Editing a nanobody against a CIA30 family protein

The starting design is a 121-residue nanobody that rests all three of its CDR loops on a CIA30 family protein from Thiomicrospira. Every structure and outcome here comes from computation, and none from an assay.

Target, possibly one domain of the protein: MHYRLYPLDPLSADSGEAWDYMSDQVMGGLSSGQLEQHQEGMGWVTCLAGEVRLDNNGGFIQMQFDLSSIDNLARFEGLYLTWRGEAPAVAAHLKTTDLRQPWQSYKNTVFPSTDWKTDYWPFTQFAPYRTGIPLDVQQASRFGLLAIGQPGPVTLCVRELGVYRH

Starting design: QVQLVESGGGLVQPGGSLRLSCAASGITISKSYVGWYRQAPGKQRELVARSKSGGSTLYADSVKGRFTISRDNDKSTVYLQMNSLKPEDTAVYYCNILRRRYAGVPSIDSWGQGTQVTVSS

Modelled complex:
Amino acid sequence: MHYRLYPLDPLSADSGEAWDYMSDQVMGGLSSGQLEQHQEGMGWVTCLAGEVRLDNNGGFIQMQFDLSSIDNLARFEGLYLTWRGEAPAVAAHLKTTDLRQPWQSYKNTVFPSTDWKTDYWPFTQFAPYRTGIPLDVQQASRFGLLAIGQPGPVTLCVRELGVYRH
Amino acid sequence: QVQLVESGGGLVQPGGSLRLSCAASGITISKSYVGWYRQAPGKQRELVARSKSGGSTLYADSVKGRFTISRDNDKSTVYLQMNSLKPEDTAVYYCNILRRRYAGVPSIDSWGQGTQVTVSS
Repeated sequence: MHYRLYPLDPLSADSGEAWDYMSDQVMGGLSSGQLEQHQEGMGWVTCLAGEVRLDNNGGFIQMQFDLSSIDNLARFEGLYLTWRGEAPAVAAHLKTTDLRQPWQSYKNTVFPSTDWKTDYWPFTQFAPYRTGIPLDVQQASRFGLLAIGQPGPVTLCVRELGVYRH
Repeated sequence: QVQLVESGGGLVQPGGSLRLSCAASGITISKSYVGWYRQAPGKQRELVARSKSGGSTLYADSVKGRFTISRDNDKSTVYLQMNSLKPEDTAVYYCNILRRRYAGVPSIDSWGQGTQVTVSS
């Protein structure tokens, strides 16, 4: 069973409001990018577009989705994403409220396609990254789709994000 | 039942300041998107400032650097600090609270009655 979180209304450009852009500029890096929205067919999509640079110990741009408004995430098996794009290296991150440092997360290495595809990412595929705190899905607060670790141009587009269970 | 009550509007000279408040009841604002919109006579309602539940903020270009949205979750109150006011800021200001849910589940999207801000030389 699929429970869609994005878009809430696929016919509204405002559905992309739940996504935020972030980059390594928060720590002095020089990567650049933005979120943009456009129509493909009858629906709106949200895209991360930019370039990853490794200067100043940087190396990422990302689009983040706010999960903090969603109750009882632990009853689901994982996240699903309908996406496409091109980037040198891509990861999916989860953040939880019990993490203590901004570089800590739960990481799943993922691979885009130039055609639209739907991937299913069980919460068990997100491994601790720079933290010893076990993943507590009830505390999940943000999902991130990142171009990270390899320099180059980035286009990552999202048509749908949700949670699932069998 | 969700209720939103704005206050703090009024008449002010150009360059002045006002602080708007929005008292919310019947909703947990810490899990909600909160925002301020404005509507001048004969114009469409426009976004002024938004604060997402995760803490990120968004401002209209015309108010960046002059206006600050904030919230106090313990008091269930949303604020808009408006500095360096201009005649073009004259409008009715509305508080909005949005609780995002799953698609197909009724969301909570509540509006206040508005408070008038008039900037006149």

Numbering is sequential along each chain, without an antibody scheme. The binder's CDR1 reaches target D71, while CDR2 lies across target E17, D20, D66, S68 and R142. CDR3 runs past target S69 and D71 to a patch that includes Y3, R4, L5 and L8.

Edited positions always belong to the binder, and the residues they touch belong to the target. Each design is made from, and compared with, the best so far, called the parent.

Q: The edit is Y to V at position 33 in CDR1, where tyrosine only grazes target E17, A18 and D66. Is this predicted to be affinity-enhancing, affinity-reducing or neutral?

A: Affinity-reducing, as predicted, so the parent stays. The variant cannot be placed reliably on the target, and tyrosine's faint contacts do not explain why.

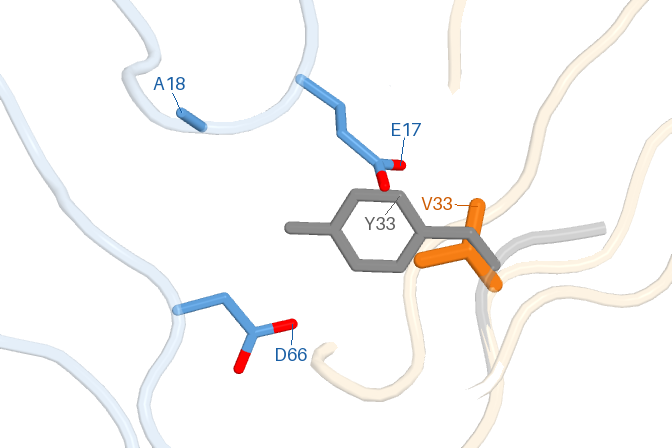
Y to V at position 33 near target E17, A18 and D66, with the old side chain gray, the new one orange and target residues blue. Here and below, any dashes link polar atoms that lie close in one sampled model; a bond that most other predictions lack is treated as absent in the text.

Q: The edit is R to K at position 99 in CDR3. Arginine hydrogen-bonds to the backbone of target S69 and forms a salt bridge with D71. What is the expected effect on affinity?

A: Predicted affinity decreases, and the pose becomes uncertain. Lysine keeps the charge, but its single amino group may be unable to serve both partners as arginine's broad guanidinium group does.

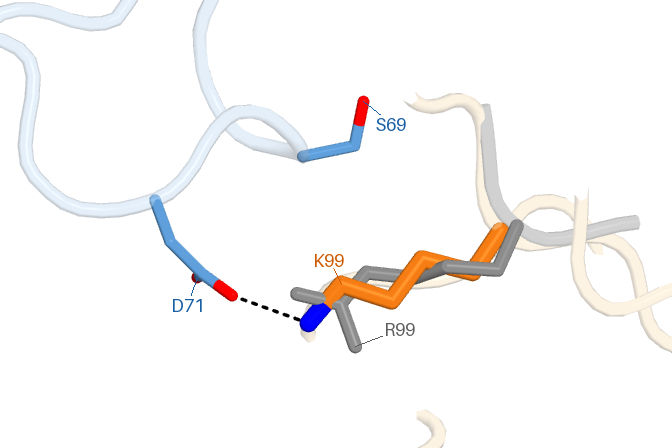
R to K at position 99, with target S69 and D71.

Q: The CDR2 edits are K to R at position 52, G to A at 54 and S to T at 56. K52 contacts target E17 and pairs with D20, the G54 backbone hydrogen-bonds to D66 and R142, and S56 hydrogen-bonds to D20. Does modelled binding survive intact?

A: No, it is predicted to weaken, with no dependable pose. Each edit adds bulk, which might crowd the loop, but none can be blamed individually.

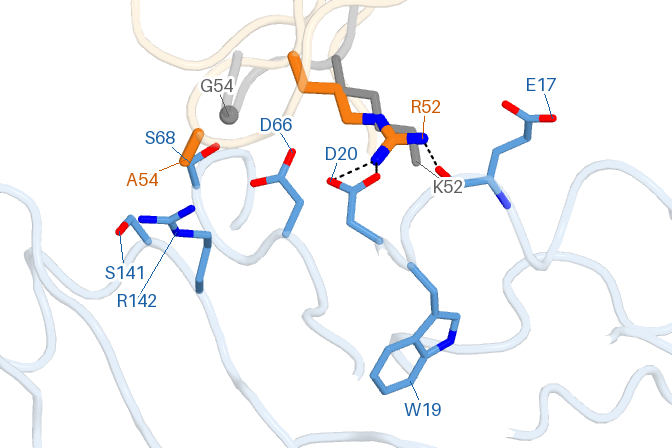
K to R at position 52 and G to A at 54, with target E17, D20, D66 and R142.

Q: The edit is Y to N at position 33, replacing the ring that brushes target E17, A18 and D66. Could it weaken the predicted interaction?

A: Yes, it likely weakens it greatly. No clear binding mode emerges. A small, neutral polar group appears to be a poor substitute, though the contacts do not account for so large a drop.

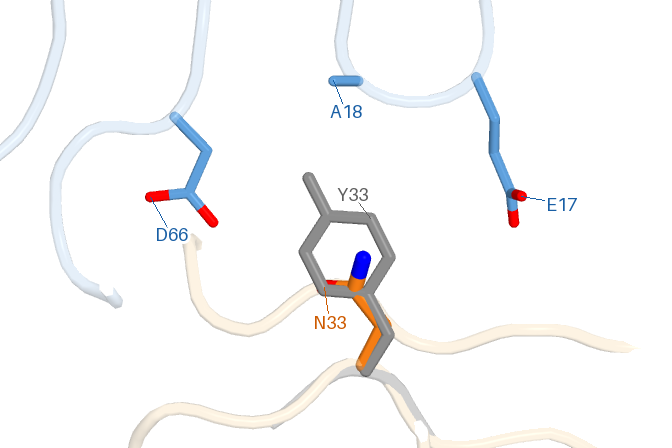
Y to N at position 33, laid onto the parent's pose beside target E17, A18 and D66.

Q: The edit is R to H at position 50 in CDR2, where arginine forms a salt bridge with target E17. Is the variant expected to keep, gain or lose binding?

A: It is predicted to lose binding, and its placement is doubtful. Histidine is shorter and mostly uncharged at neutral pH, so it probably cannot sustain the bridge.

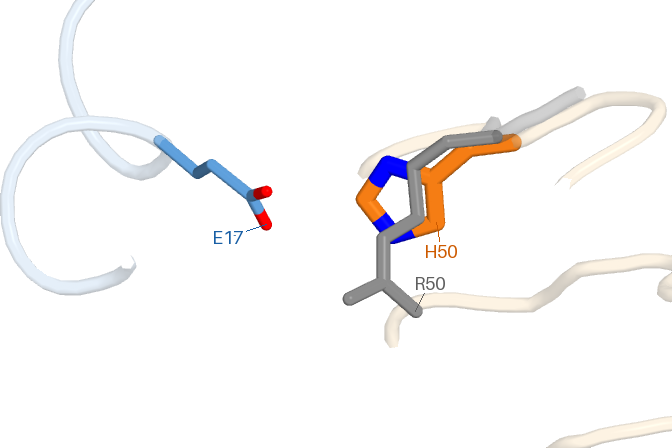
R to H at position 50, with target E17.

Q: The edit is Y to D at position 102 in CDR3, where tyrosine packs against target Y3, L5, I70 and F76. Should the prediction be classed as affinity-enhancing, affinity-reducing or neutral?

A: The prediction is affinity-reducing, with the docking unresolved. Aspartate removes the ring and brings a charge to a hydrophobic patch, where shedding its water would likely be costly.

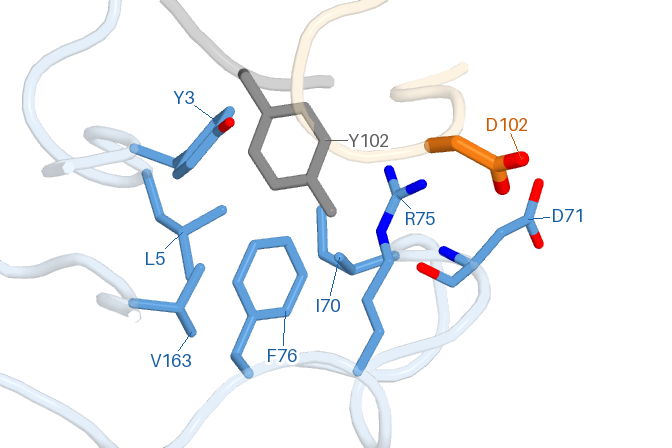
Y to D at position 102, laid onto the parent's pose among target Y3, L5, I70 and F76.

Q: The edit is Y to M at position 33, at the edge of target E17, A18 and D66. How does computed affinity respond?

A: Computed affinity decreases, without a trustworthy pose. Like valine and asparagine, methionine offers no charge to the nearby acids, although that leaves tyrosine's advantage unexplained.

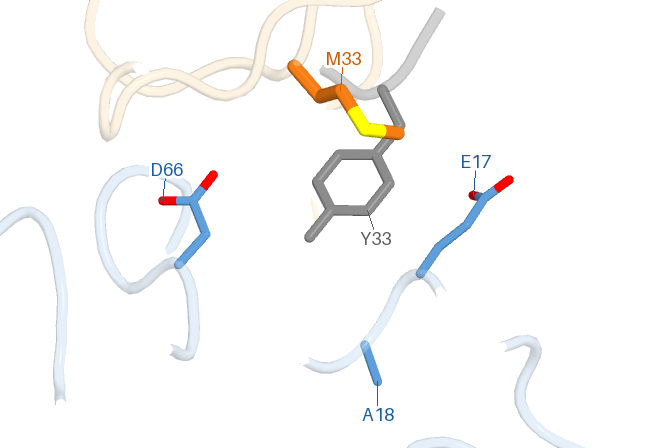
Y to M at position 33, with target E17, A18 and D66.

Q: The edits are S to K at position 53, S to H at 56 and R to W at 101. S53 hydrogen-bonds to target D66 and S68, S56 does so to D20, and R101 lightly touches R4, L8 and I70. Does predicted binding come through intact?

A: No, it is predicted to weaken sharply, and the binder finds no settled position. Larger side chains may not fit where the serines sit, but the tryptophan could also contribute.

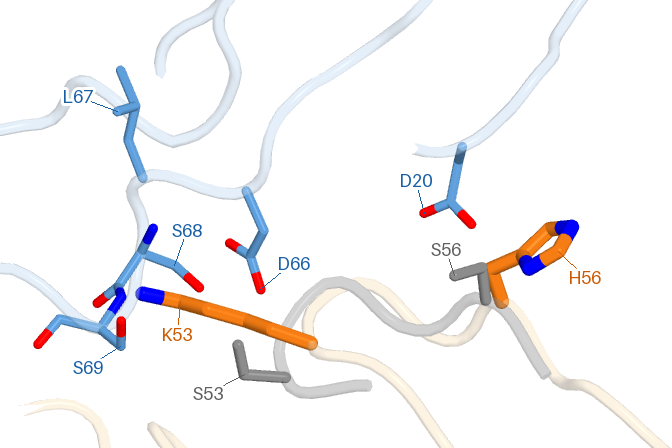
S to K at position 53 and S to H at 56, laid onto the parent's pose near target D20, D66 and S68.

Q: The edits are R to G at position 50, S to P at 56 and R to L at 101. The old residues respectively pair with target E17, hydrogen-bond to D20, and skim R4, L8 and I70. Could these edits weaken the modelled interaction?

A: Yes, it likely weakens a great deal, with no reliable pose. Two positive charges and a hydroxyl disappear from a binder facing several acids, and proline may distort CDR2. Their effects cannot be separated.

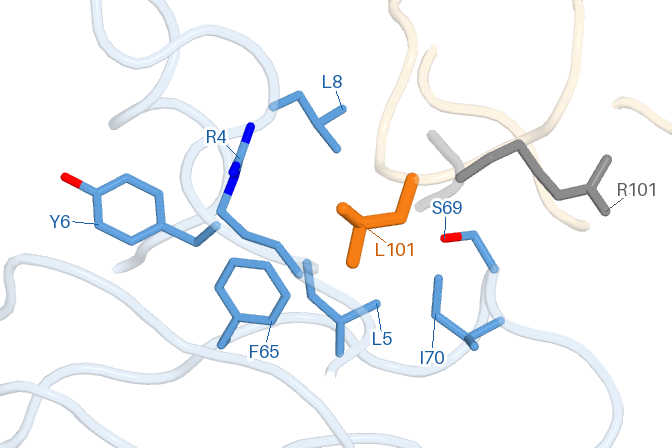
R to L at position 101, laid onto the parent's pose near target R4, L8 and I70.

Q: The edits are K to R at position 31, Y to R at 33 and S to A at 53. K31 forms a salt bridge with target D71, Y33 grazes E17, A18 and D66, and S53 hydrogen-bonds to D66 and S68. Should we expect binding to be kept, gained or lost?

A: A large gain is predicted, and this design becomes the parent, carrying all three edits forward. R31 hydrogen-bonds to the backbone of target S68 and I70 and rests against D71. R33 forms a salt bridge with E17. A53 packs against S68 and bonds to D66 through its backbone.

Elsewhere in the binder, R50 switches its salt bridge from target E17 to D20, K52 leans on D66, and R101 pairs with D71. Added positive charge and arginine's several hydrogen-bond donors plausibly suit this acidic surface, but no single edit can take the credit.

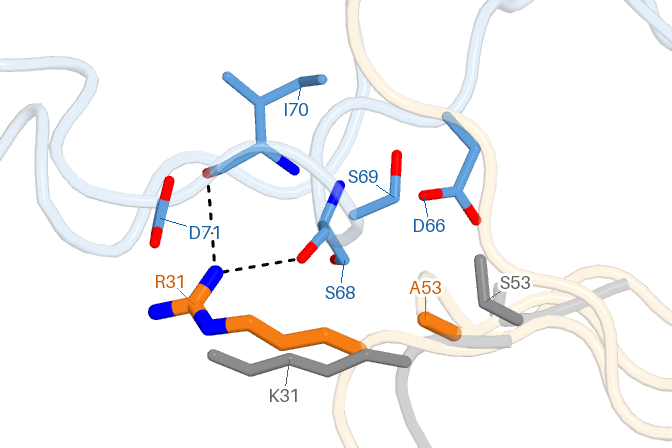
K to R at position 31 and S to A at 53, with target D66, S68, I70 and D71.

Q: The edit is R to Y at position 31, where arginine bonds to the backbone of target S68 and I70 and lies against D71. Is it predicted to enhance affinity, reduce it or be neutral?

A: It is predicted to reduce affinity strongly, leaving the pose undetermined. Tyrosine lacks the positive charge and probably cannot satisfy both backbone partners.

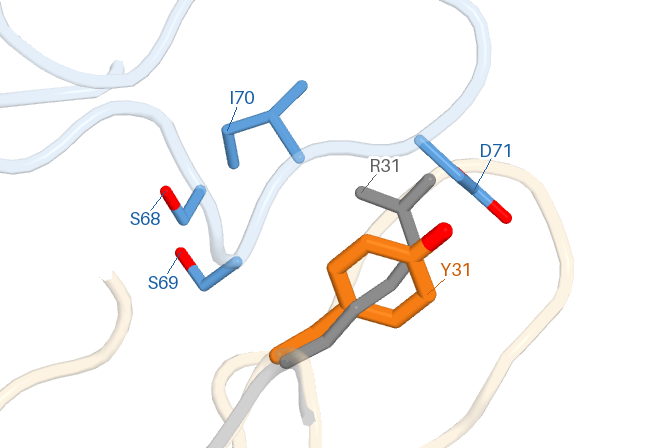
R to Y at position 31, laid onto the parent's pose beside target S68, I70 and D71.

Q: The edits are S to T at position 56, R to K at 99 and Y to D at 102. S56 bonds to target D20, R99 bonds to the S69 backbone, and Y102 lies against Y3, L5, I70 and F76. What happens to predicted affinity?

A: Predicted affinity falls steeply, and no convincing complex forms. The edits at 99 and 102 each fared worse alone and probably hurt here too. Threonine's share is unknown.

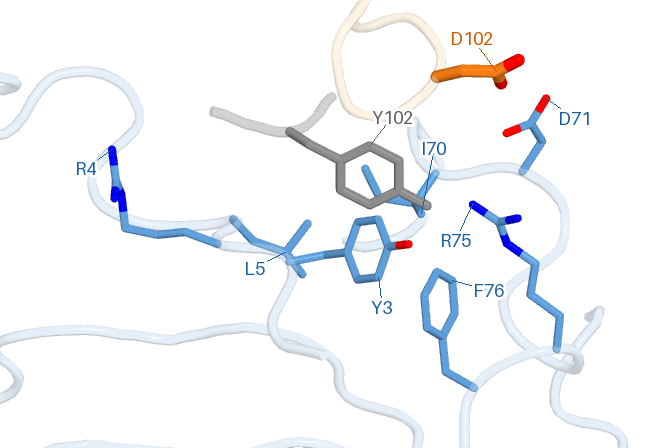
Y to D at position 102, laid onto the parent's pose with target Y3, L5, I70 and F76.

Q: The edits are K to R at position 52, S to T at 56 and Y to D at 102. K52 bonds to the target's E17 backbone, pairs with D20 and touches D66. S56 bonds to D20, and Y102 covers Y3, L5, I70 and F76. Does computed binding stay intact?

A: No, computed binding is much weaker, and the arrangement is unclear. Losing the aromatic ring is a likely contributor, so this says little about the two conservative edits.

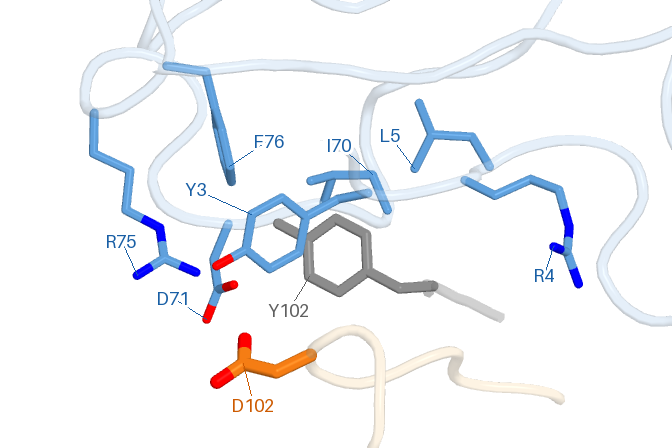
Y to D at position 102, overlaid on the parent's pose near target Y3, L5, I70 and F76.

Q: The edits are R to F at position 31, R to I at 33 and G to P at 54. R31 contacts target S68, I70 and D71, R33 pairs with E17, and the G54 backbone bonds to D66. Might the predicted interaction weaken?

A: Yes, it likely weakens severely, with no credible pose. Hydrophobic side chains cannot replace the arginines' polar bonds, and proline has no backbone NH to donate. Any of these could matter.

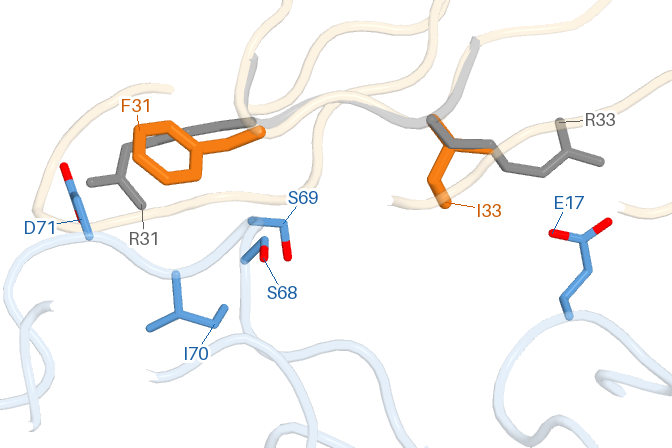
R to F at position 31 and R to I at 33, laid onto the parent's pose near target E17, S68, I70 and D71.

Q: The edit is A to K at position 53, where alanine packs against target S68 and its backbone bonds to D66. Is the variant expected to keep, gain or lose binding?

A: It is predicted to lose binding heavily, and cannot be positioned with confidence. Although D66 is acidic, the space that accepts serine or alanine is probably too tight for lysine.

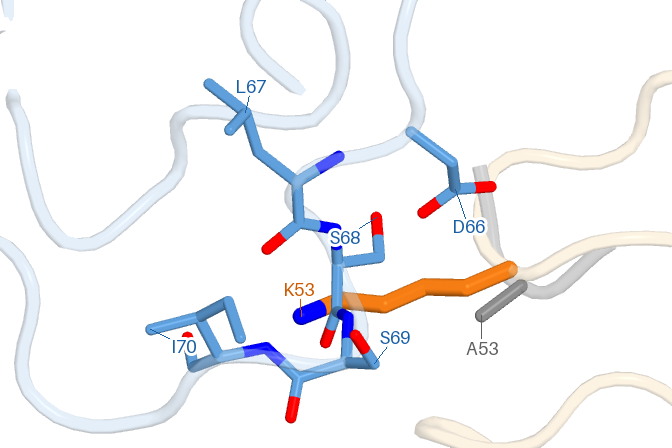
A to K at position 53, laid onto the parent's pose with target D66, S68 and S69.

Q: The edit is G to A at position 54, whose backbone hydrogen-bonds to target D66. Is the predicted effect affinity-enhancing, affinity-reducing or neutral?

A: It is predicted to be affinity-enhancing, and A54 joins the new parent. The D66 bond remains, and alanine now packs against target S141. The binder's R31 gains contact with S68, S56 adds a backbone bond to D20, and R50 returns from D20 to E17. Its K52 and A103 lose touch with D66 and L8, respectively.

The methyl group may fill a small gap and steady the loop. This edit also appeared in an earlier design that fared worse, where the accompanying edits or the different parent may have masked its value.

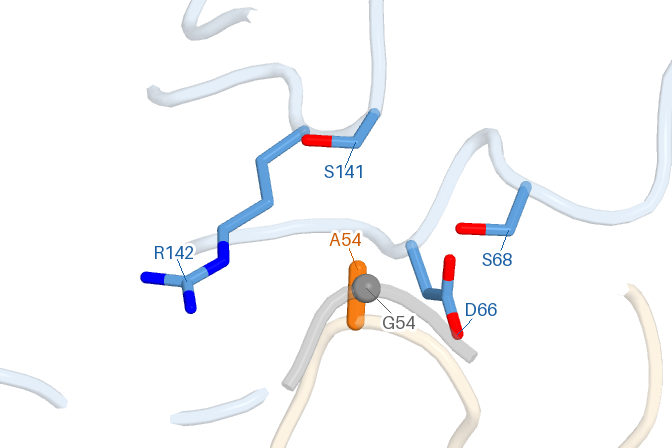
G to A at position 54, with target D66, S68, S141 and R142.

Q: The edits are R to N at position 33, K to R at 52 and V to I at 105. R33 pairs with target E17, K52 bonds to the E17 backbone and pairs with D20, and V105 makes no lasting contact. What is the expected effect on affinity?

A: Expected affinity decreases markedly, and the pose is unreliable. Asparagine cannot keep the E17 salt bridge, a plausible cause, though the other edits are never tested alone.

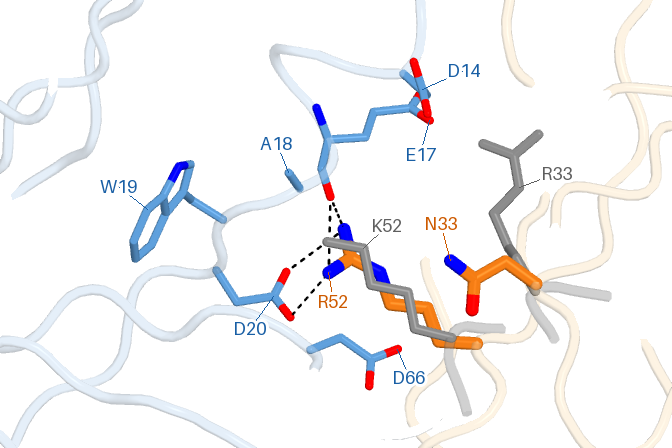
R to N at position 33 and K to R at 52, with target E17, D20 and D66.

Q: The edits are K to R at position 52, R to K at 99 and Y to D at 102. K52 engages target E17 and D20, R99 engages S69 and D71, and Y102 packs against Y3, L5 and I70. Does modelled binding survive intact?

A: No, it is predicted to weaken greatly, with no well-defined placement. The result agrees with the individual setbacks at 99 and 102, while the part played by position 52 remains open.

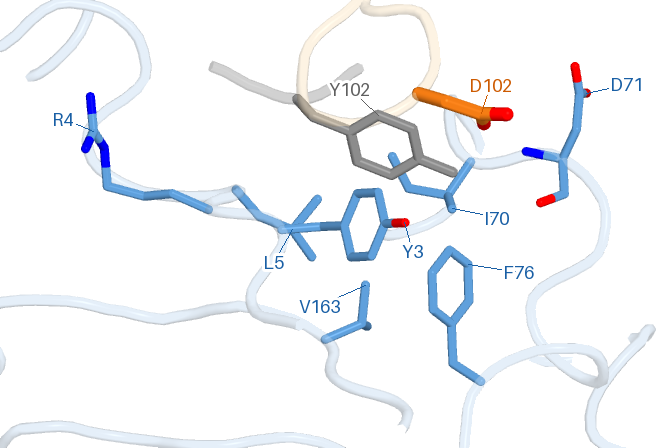
Y to D at position 102, laid onto the parent's pose among target Y3, L5, I70 and F76.

The best design overall carries K to R at position 31, Y to R at 33, S to A at 53 and G to A at 54. It is predicted to bind far better than the starting design, with moderate confidence in its modelled interface.

Final design: QVQLVESGGGLVQPGGSLRLSCAASGITISRSRVGWYRQAPGKQRELVARSKAAGSTLYADSVKGRFTISRDNDKSTVYLQMNSLKPEDTAVYYCNILRRRYAGVPSIDSWGQGTQVTVSS

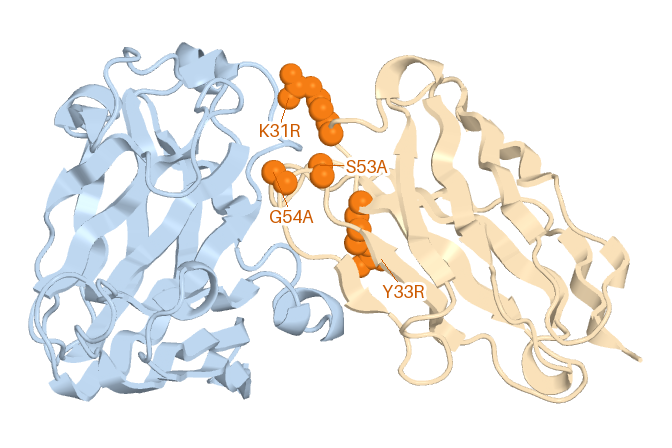
The whole final complex, with the target pale blue, the binder pale orange and side chains that differ from the start shown as orange spheres.

Against this target, the predictions favor positive side chains facing the acidic residues. The binder's R33 and R50 pair with target E17, K52 with D20, and R100 with D14, while R31, R99 and R101 gather around D71. Shape seems to matter alongside charge, since R31 and R99 also bond to the target's backbone from S68 to I70, and lysine fares worse at 99.

The predictions also favor small residues where CDR2 lies close: alanines at 53 and 54, with backbones bonding to target D66, and serine at 56 bonding to D20. In CDR3, they favor an aromatic ring at 102 against target Y3, L5 and I70, beside the backbone bond from the binder's A103 to target R4.

They argue against tyrosine at 31, valine, asparagine or methionine at 33, histidine at 50, lysine at 53 or 99, and aspartate at 102. Arginine at 52, threonine at 56 and prolines in CDR2 appear only within combinations that fare worse, so the case against each is less certain.